# Side-chain replacements in a minibinder against an allene oxide cyclase barrel-like protein

The target is an allene oxide cyclase barrel-like domain-containing protein from Streptosporangiaceae.

Target sequence: MASLLNSLIDNISIDLGESFLITEMTNGEITGDPGPGDIPPNGNPDIRVGPSGLLLTSRVDQGDKHFVRYELWDACPDAPGFWDEIWTGELHIDSGTIAIAEWNSWSEPKDFAVFDLGEAGLTWPIRVLTKVMSNTEEPDFPEDVFMVQLYRLQLWRAPATEAAR

Starting binder: HELNDEERVDVGFLEYVAGYFVDKYLKKNEASEEKLREVIRKILIQIAKKYGLDFVDDKLIEELVDKLMEKVREARQ

Co-folded model of the target and the binder:
Amino acid sequence: MASLLNSLIDNISIDLGESFLITEMTNGEITGDPGPGDIPPNGNPDIRVGPSGLLLTSRVDQGDKHFVRYELWDACPDAPGFWDEIWTGELHIDSGTIAIAEWNSWSEPKDFAVFDLGEAGLTWPIRVLTKVMSNTEEPDFPEDVFMVQLYRLQLWRAPATEAAR
Amino acid sequence: HELNDEERVDVGFLEYVAGYFVDKYLKKNEASEEKLREVIRKILIQIAKKYGLDFVDDKLIEELVDKLMEKVREARQ
Repeated sequence: MASLLNSLIDNISIDLGESFLITEMTNGEITGDPGPGDIPPNGNPDIRVGPSGLLLTSRVDQGDKHFVRYELWDACPDAPGFWDEIWTGELHIDSGTIAIAEWNSWSEPKDFAVFDLGEAGLTWPIRVLTKVMSNTEEPDFPEDVFMVQLYRLQLWRAPATEAAR
Repeated sequence: HELNDEERVDVGFLEYVAGYFVDKYLKKNEASEEKLREVIRKILIQIAKKYGLDFVDDKLIEELVDKLMEKVREARQ
């Protein structure tokens, strides 16, 4: 049974069709290679994957919040229900730290929280899930303020047979 | 009942996302505190339902409503 070791929640505001990075960060600088020119996995336009980072593309409008929930597990957790899985694979993170980074943003710099994986130089299995939330069922809310996108990134330790390397 | 580590993360995420919806509502509405509590409660219940957070009971919902209302009061002075 997998156990949750750590978690972190952060956010970025971007517009429909724009993208942001979740990628390797070292000493406050982007050091990862998200591979933004690569073909989306399985033709999924929501995500592009590089060796040490992800490029995520917004499904929601009007510069709304995109929430990222990082989870570190000691083994592969069960896939949660109620979420759309958009990719499962591996990232190699030499620094042991990842964060949100802007991709073609015109906004002012923002300090994004750094998620510490607890060890450098590892390849991490990862599951990326997403969900869009809307207030269309709540008549008291303005229609254009409730469309947000949520991401859940589950990273875990690779099976012990890889640890010998 | 004490929340386990996974439930604590779920509750933190629920509060974080609901807080954003509350901020959006406040910027476009000057409702009474009674109305705001009702709206916040509905938001939390809907989010908990959408994520399948069955452990979130009425008591936890009201605790979260209280926390979010404190942020509203601070914003209104």

All structures and outcomes here are computed predictions, and none comes from a binding measurement.

## F21K and K24N

Making F21K and K24N together is computed to be strongly unfavorable, and the mutant cannot be reliably placed on the target. In the binder's first helix, Phe21 lies against target Met133, Phe146 and Val148, while Lys24 forms a salt bridge with target Asp64. Putting a charge into that greasy patch is plausibly costly, though the lost bridge may matter too.

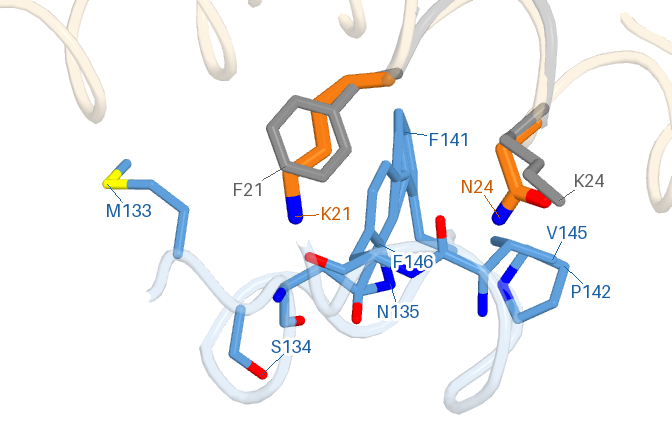
F21K and K24N overlaid on the earlier pose near target Met133, Val145 and Phe146, with old side chains gray, new ones orange and target residues blue. Here and below, any dashes link polar atoms that lie close in one sampled model; the description keeps to bonds found in a majority of the models.

## K50Q

K50Q, in the second helix, is computed to be unfavorable. Glutamine keeps the lysine's contact with target Met133 and adds a hydrogen bond to the backbone of target Ser134. However, the binder moves, and its Tyr20, Phe21 and Lys24 lose interactions, which may outweigh the gain.

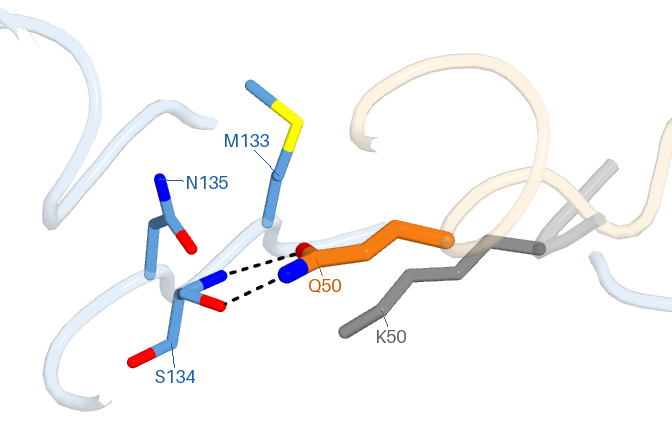
K50Q beside target Met133, Ser134 and Asn135.

## E6Q and Y25K

For E6Q with Y25K, the computed effect is very unfavorable. Binder Glu6 had rested on target Trp73, and binder Tyr25 on the target loop at Asp140 and Phe141. Both ends of the first helix change at once and no dependable binding pose emerges, so the blame cannot be divided.

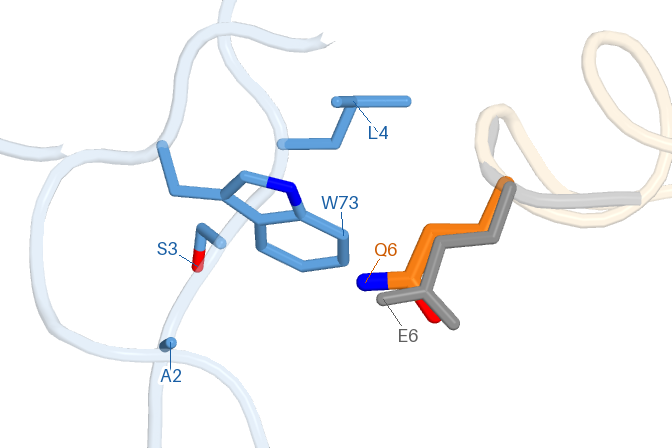
E6Q overlaid on the earlier pose near target Leu4 and Trp73.

## E6D and K24M

The mutant carrying E6D and K24M is also computed to be strongly unfavorable, with its position left uncertain. Aspartate keeps Glu6's charge but has less reach toward target Trp73. Methionine keeps much of Lys24's length but cannot form its salt bridge with target Asp64.

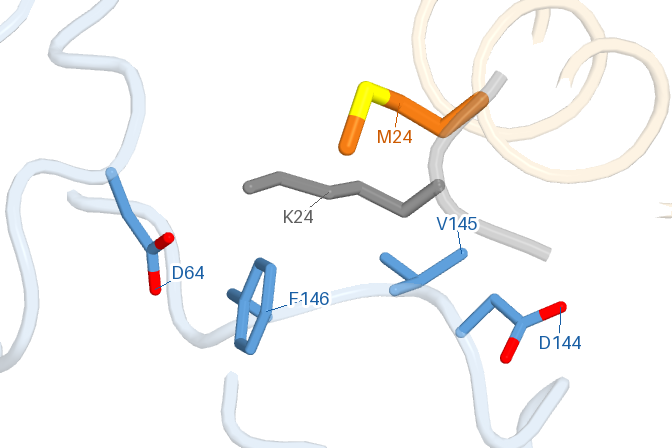
K24M near target Asp64, Val145 and Phe146.

## Y20E and F21I

Together, Y20E and F21I are computed to be unfavorable. Glu20 gains a salt bridge with target Lys65 but gives up the tyrosine's hydrogen bond to target Asp64 and its contact with Val148. Ile21 touches target Val145 and Val148 without reaching Met133 or Phe146. The binder repositions, suggesting that smaller side chains fill this surface less well than the rings.

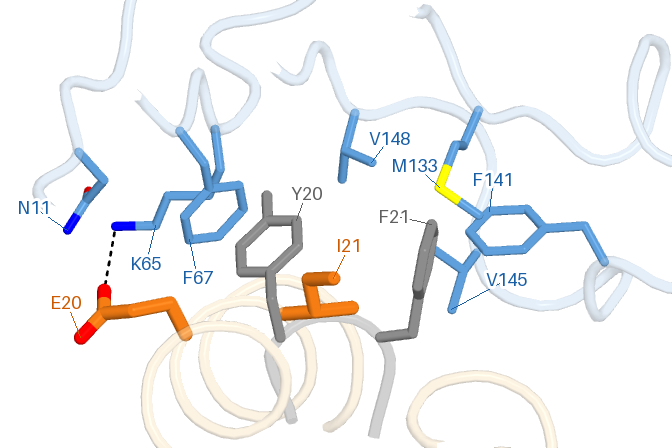
Y20E and F21I among target Lys65, Phe67, Met133 and Val148.

## Q46N

Q46N is computed to be roughly neutral, so the working design remains the starting sequence. Gln46, in the binder's second helix, only grazes target Glu137 and Glu138. The shorter asparagine hydrogen-bonds to Glu138, but an exposed bond like this competes with water and may be worth little.

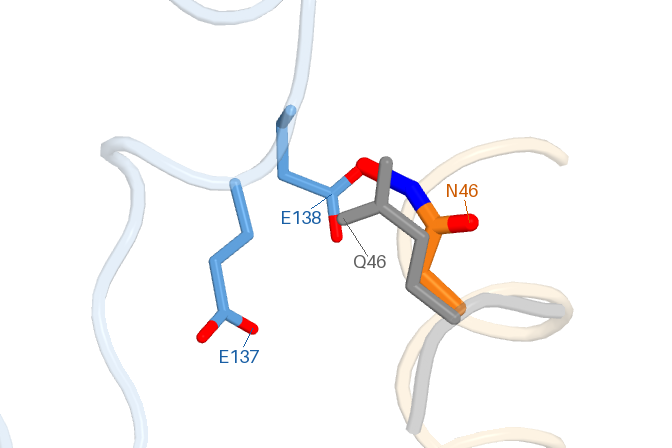
Q46N beside target Glu137 and Glu138.

## F13L and Y51R

Combining F13L with Y51R is computed to be highly unfavorable, and no trustworthy complex results. Binder Phe13 sits among target Ile9, Phe67, Arg69, Trp83 and Leu150. Binder Tyr51 covers target Trp83, Lys131 and Leu150. Arginine would bring positive charge onto a mostly nonpolar patch beside a lysine, although this pairing cannot isolate its effect.

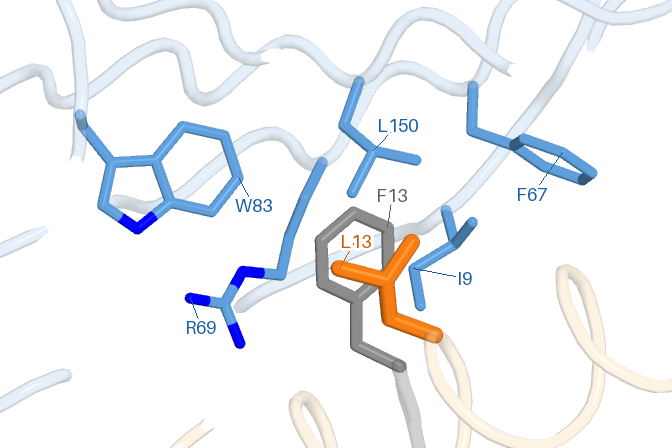
F13L among target Ile9, Phe67, Arg69, Trp83 and Leu150.

## Q46N and K50Q

Applied together, Q46N and K50Q are computed to be favorable, and both enter the working design. Asn46 lies against target Glu138 and Phe141. Gln50, one turn along, still touches target Met133 and adds a contact with Glu138 and a backbone hydrogen bond with Lys131. Neither replacement helped alone, so the gain seems to depend on how the pair fits this edge of the target.

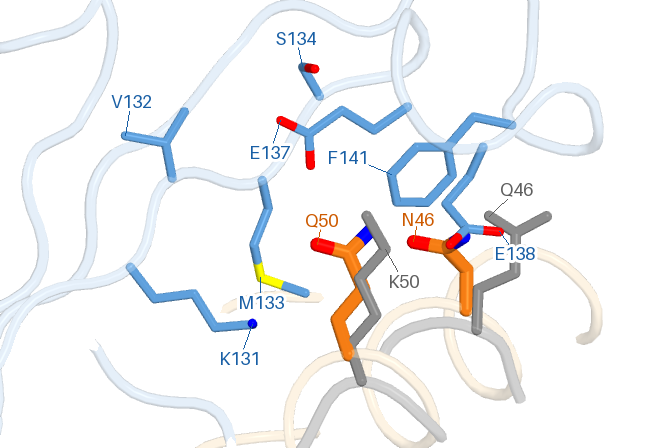
Q46N and K50Q near target Lys131, Met133, Glu138 and Phe141.

## E6K and Y20R

E6K plus Y20R is computed to be strongly unfavorable, leaving no credible docking arrangement. In the working design, Glu6 forms a salt bridge with target Arg152, and Tyr20 lies across target Lys65, Phe67 and Val148. Each replacement would put a positive charge near an existing one, making repulsion a reasonable suspect.

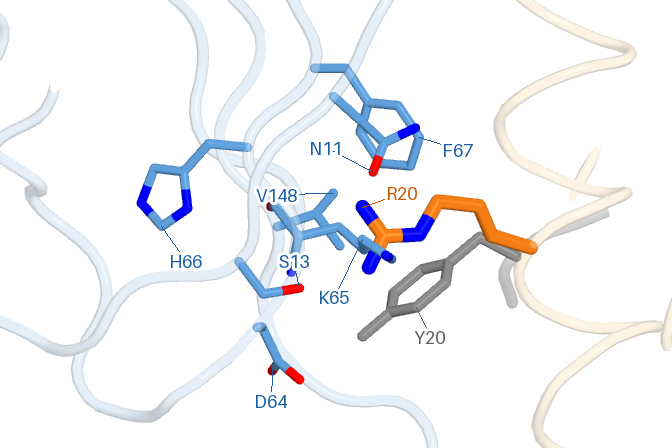
Y20R overlaid on the earlier pose near target Asp64, Lys65, Phe67 and Val148.

## E6F and Q50E

With E6F and Q50E, the result is computed to be very unfavorable. Phe6 still meets target Trp73 but cannot pair with Arg152. Glu50 makes no lasting contact, perhaps because nearby target Glu138 repels it, and the binder settles differently.

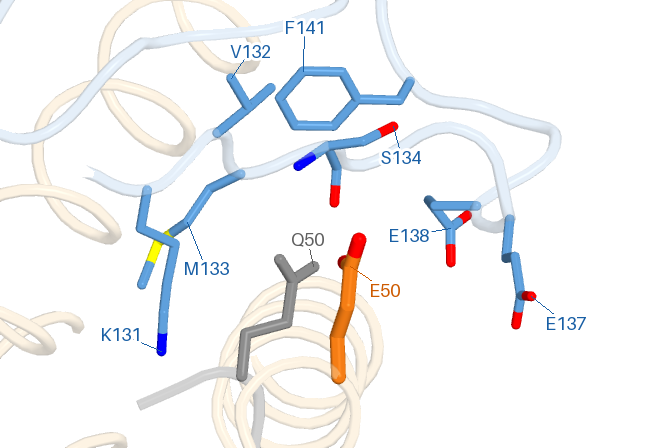
Q50E near target Lys131, Met133 and Glu138.

## D5W and V9Y

The replacements D5W and V9Y are computed to be strongly unfavorable. Binder Asp5 only brushes target Leu4, whereas binder Val9 nestles among target Leu4, Ser7 and Arg69. The mutant has no reliable placement, possibly because large rings crowd a spot that suits valine.

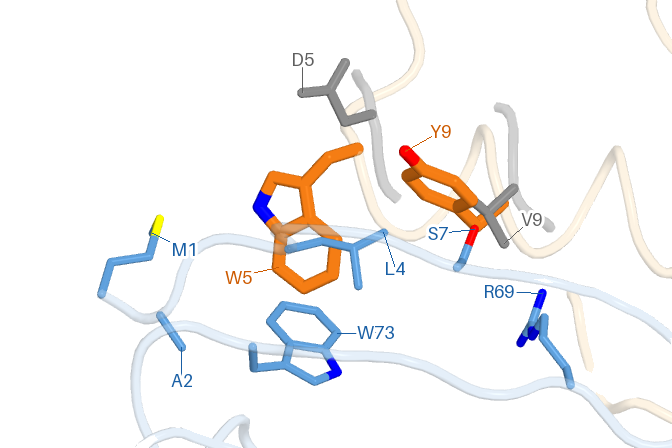
D5W and V9Y near target Leu4, Ser7, Arg69 and Trp73.

## G12A and N46S

G12A with N46S is computed to be favorable, and the working design takes both. Ala12, like the glycine, only skims target Ile9, while Ser46 lets go of target Glu138 and Phe141 in this model. The contacts do not explain the gain. Alanine generally stabilizes a helix better than glycine, but neither replacement is tested separately.

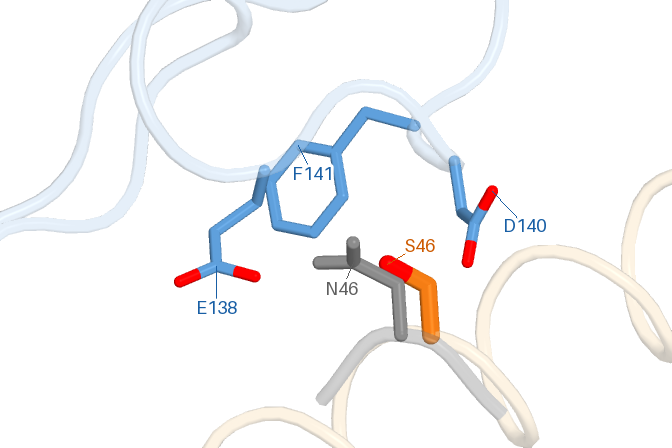
N46S near target Glu138, Asp140 and Phe141.

## F13L

On its own, F13L is computed to be favorable and is carried forward. Leucine touches the same target residues as phenylalanine: Ile9, Phe67, Arg69, Trp83 and Leu150. Its smaller bulk may let the helix seat differently, as binder Val9 now reaches target Ile9 and binder Tyr20 hydrogen-bonds to the backbone of target Asp64, though other contacts are lost. This casts suspicion on Y51R in the earlier pairing, with the caveat that the background has since changed.

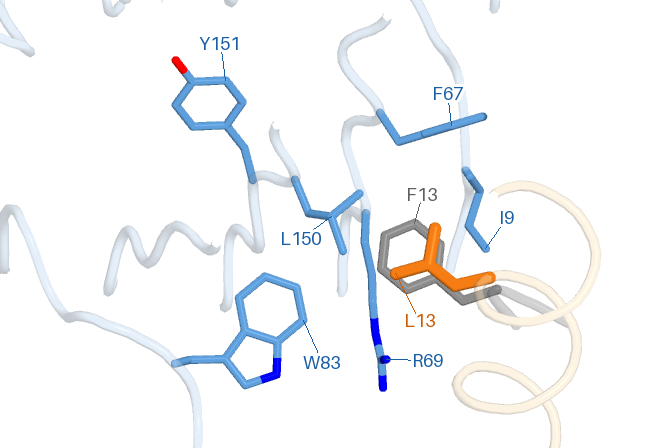
F13L surrounded by target Ile9, Phe67, Arg69, Trp83 and Leu150.

## E6D

The single replacement E6D is computed to be strongly unfavorable. Binder Glu6 rests on target Trp73 and pairs with Arg152, despite lying near the like charge of target Glu71. Aspartate, one methylene shorter, loses the salt bridge and only grazes the tryptophan. Reach evidently matters here, since the charge is unchanged.

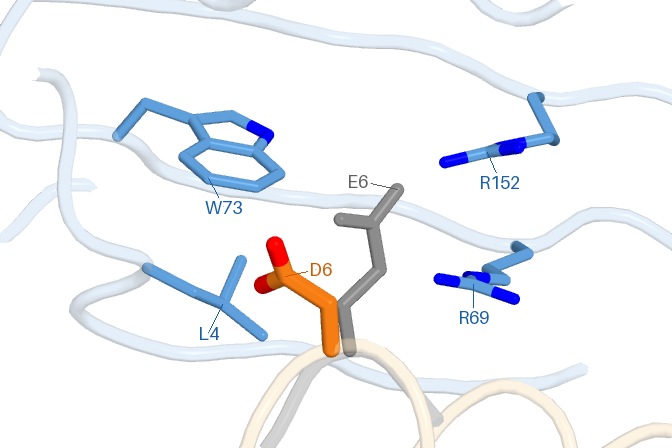
E6D near target Leu4, Arg69, Trp73 and Arg152.

## D10W

For D10W, the outcome is computed to be highly unfavorable. The binder's Asp10 forms a salt bridge with target Arg69, which tryptophan trades for contacts with target Phe82, Trp83 and Leu150. The binder is displaced, and its Glu6 no longer lies against target Trp73. The added hydrophobic contact apparently cannot repay the lost charge pair and altered seating.

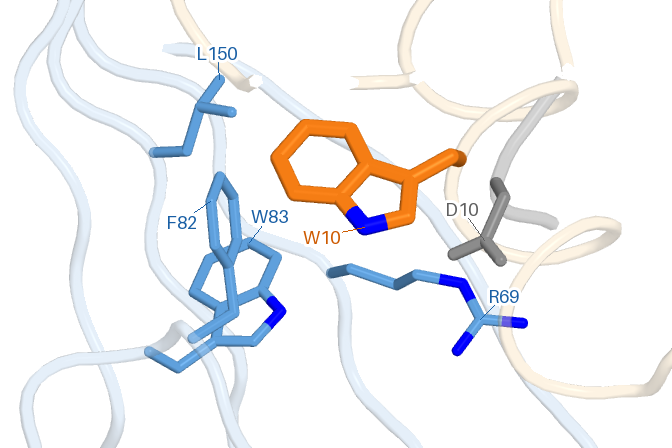
D10W near target Arg69, Phe82, Trp83 and Leu150.

## E6D and Y51N

Pairing E6D with Y51N is computed to be very unfavorable. Asp6 again falls short of target Trp73 and Arg152. Asn51 hydrogen-bonds to target Lys131 but abandons the tyrosine's contacts with target Trp83, Met133 and Leu150. Because E6D is so costly alone, the share due to Y51N is unclear.

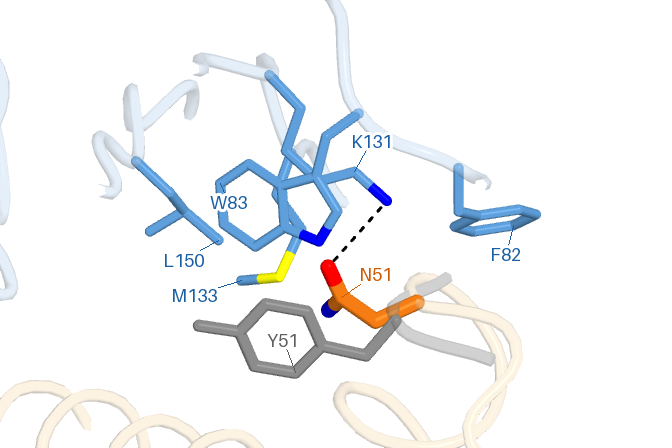
Y51N near target Trp83, Lys131, Met133 and Leu150.

## Y25M and K42Y

Y25M with K42Y is computed to be strongly unfavorable. Met25 fails to keep the tyrosine's contact with target Pro142. In the second helix, Tyr42 hydrogen-bonds to target Glu138 and touches Phe141, but sacrifices the lysine's salt bridge with Asp140. Either loss could loosen the hold on this acidic loop.

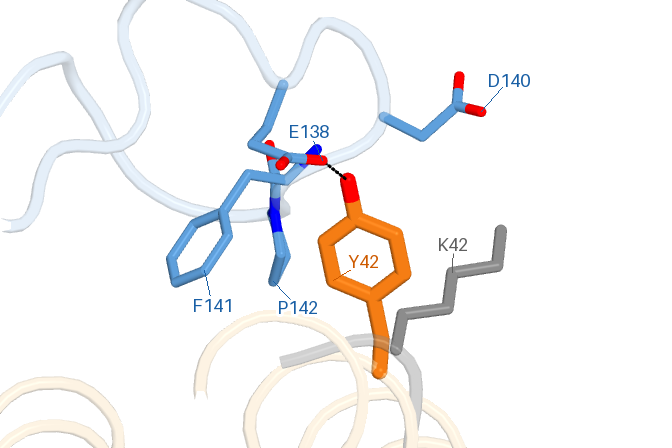
K42Y beside target Glu138, Asp140, Phe141 and Pro142.

## What this target wants from a binder

The best design overall carries G12A, F13L, Q46S and K50Q. It is computed to be far more favorable than the start, and its interface is predicted with confidence.

Final binder: HELNDEERVDVALLEYVAGYFVDKYLKKNEASEEKLREVIRKILISIAKQYGLDFVDDKLIEELVDKLMEKVREARQ

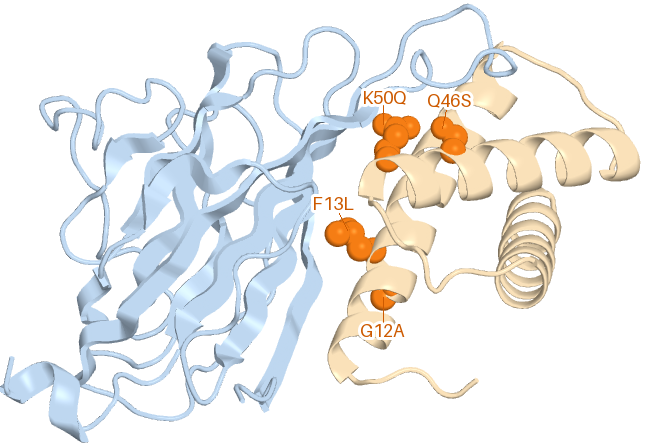
The final complex, with the target pale blue, the binder pale orange and side chains that differ from the start as orange spheres.

The predictions favor a nonpolar core laid across the target's strands. Binder Val9, Leu13, Tyr16 and Val17 cover the area around target Ile9, Phe67 and Leu150, with leucine preferred over phenylalanine at 13. Rings appear to suit binder positions 20, 21, 25 and 51, though these were only changed in pairs. Binder Ile43 and Ile47 add contacts with target Phe141 and Met133.

Around that core, the models favor matched charges of the right length: binder Glu6 to target Arg152, binder Asp10 to target Arg69, and binder Lys28 and Lys42 to target Asp144 and Asp140. Neutral Gln50 is favored when position 46 holds a short polar residue, and Ala12 is favored in combination with Ser46.

The clearest things to avoid are shortening Glu6 and putting tryptophan at position 10. The paired mutants also argue against charges in the nonpolar core, bulky rings at 5 and 9, and an acid at 50. A new contact is not enough for a predicted gain, especially when it costs a salt bridge or moves the binder.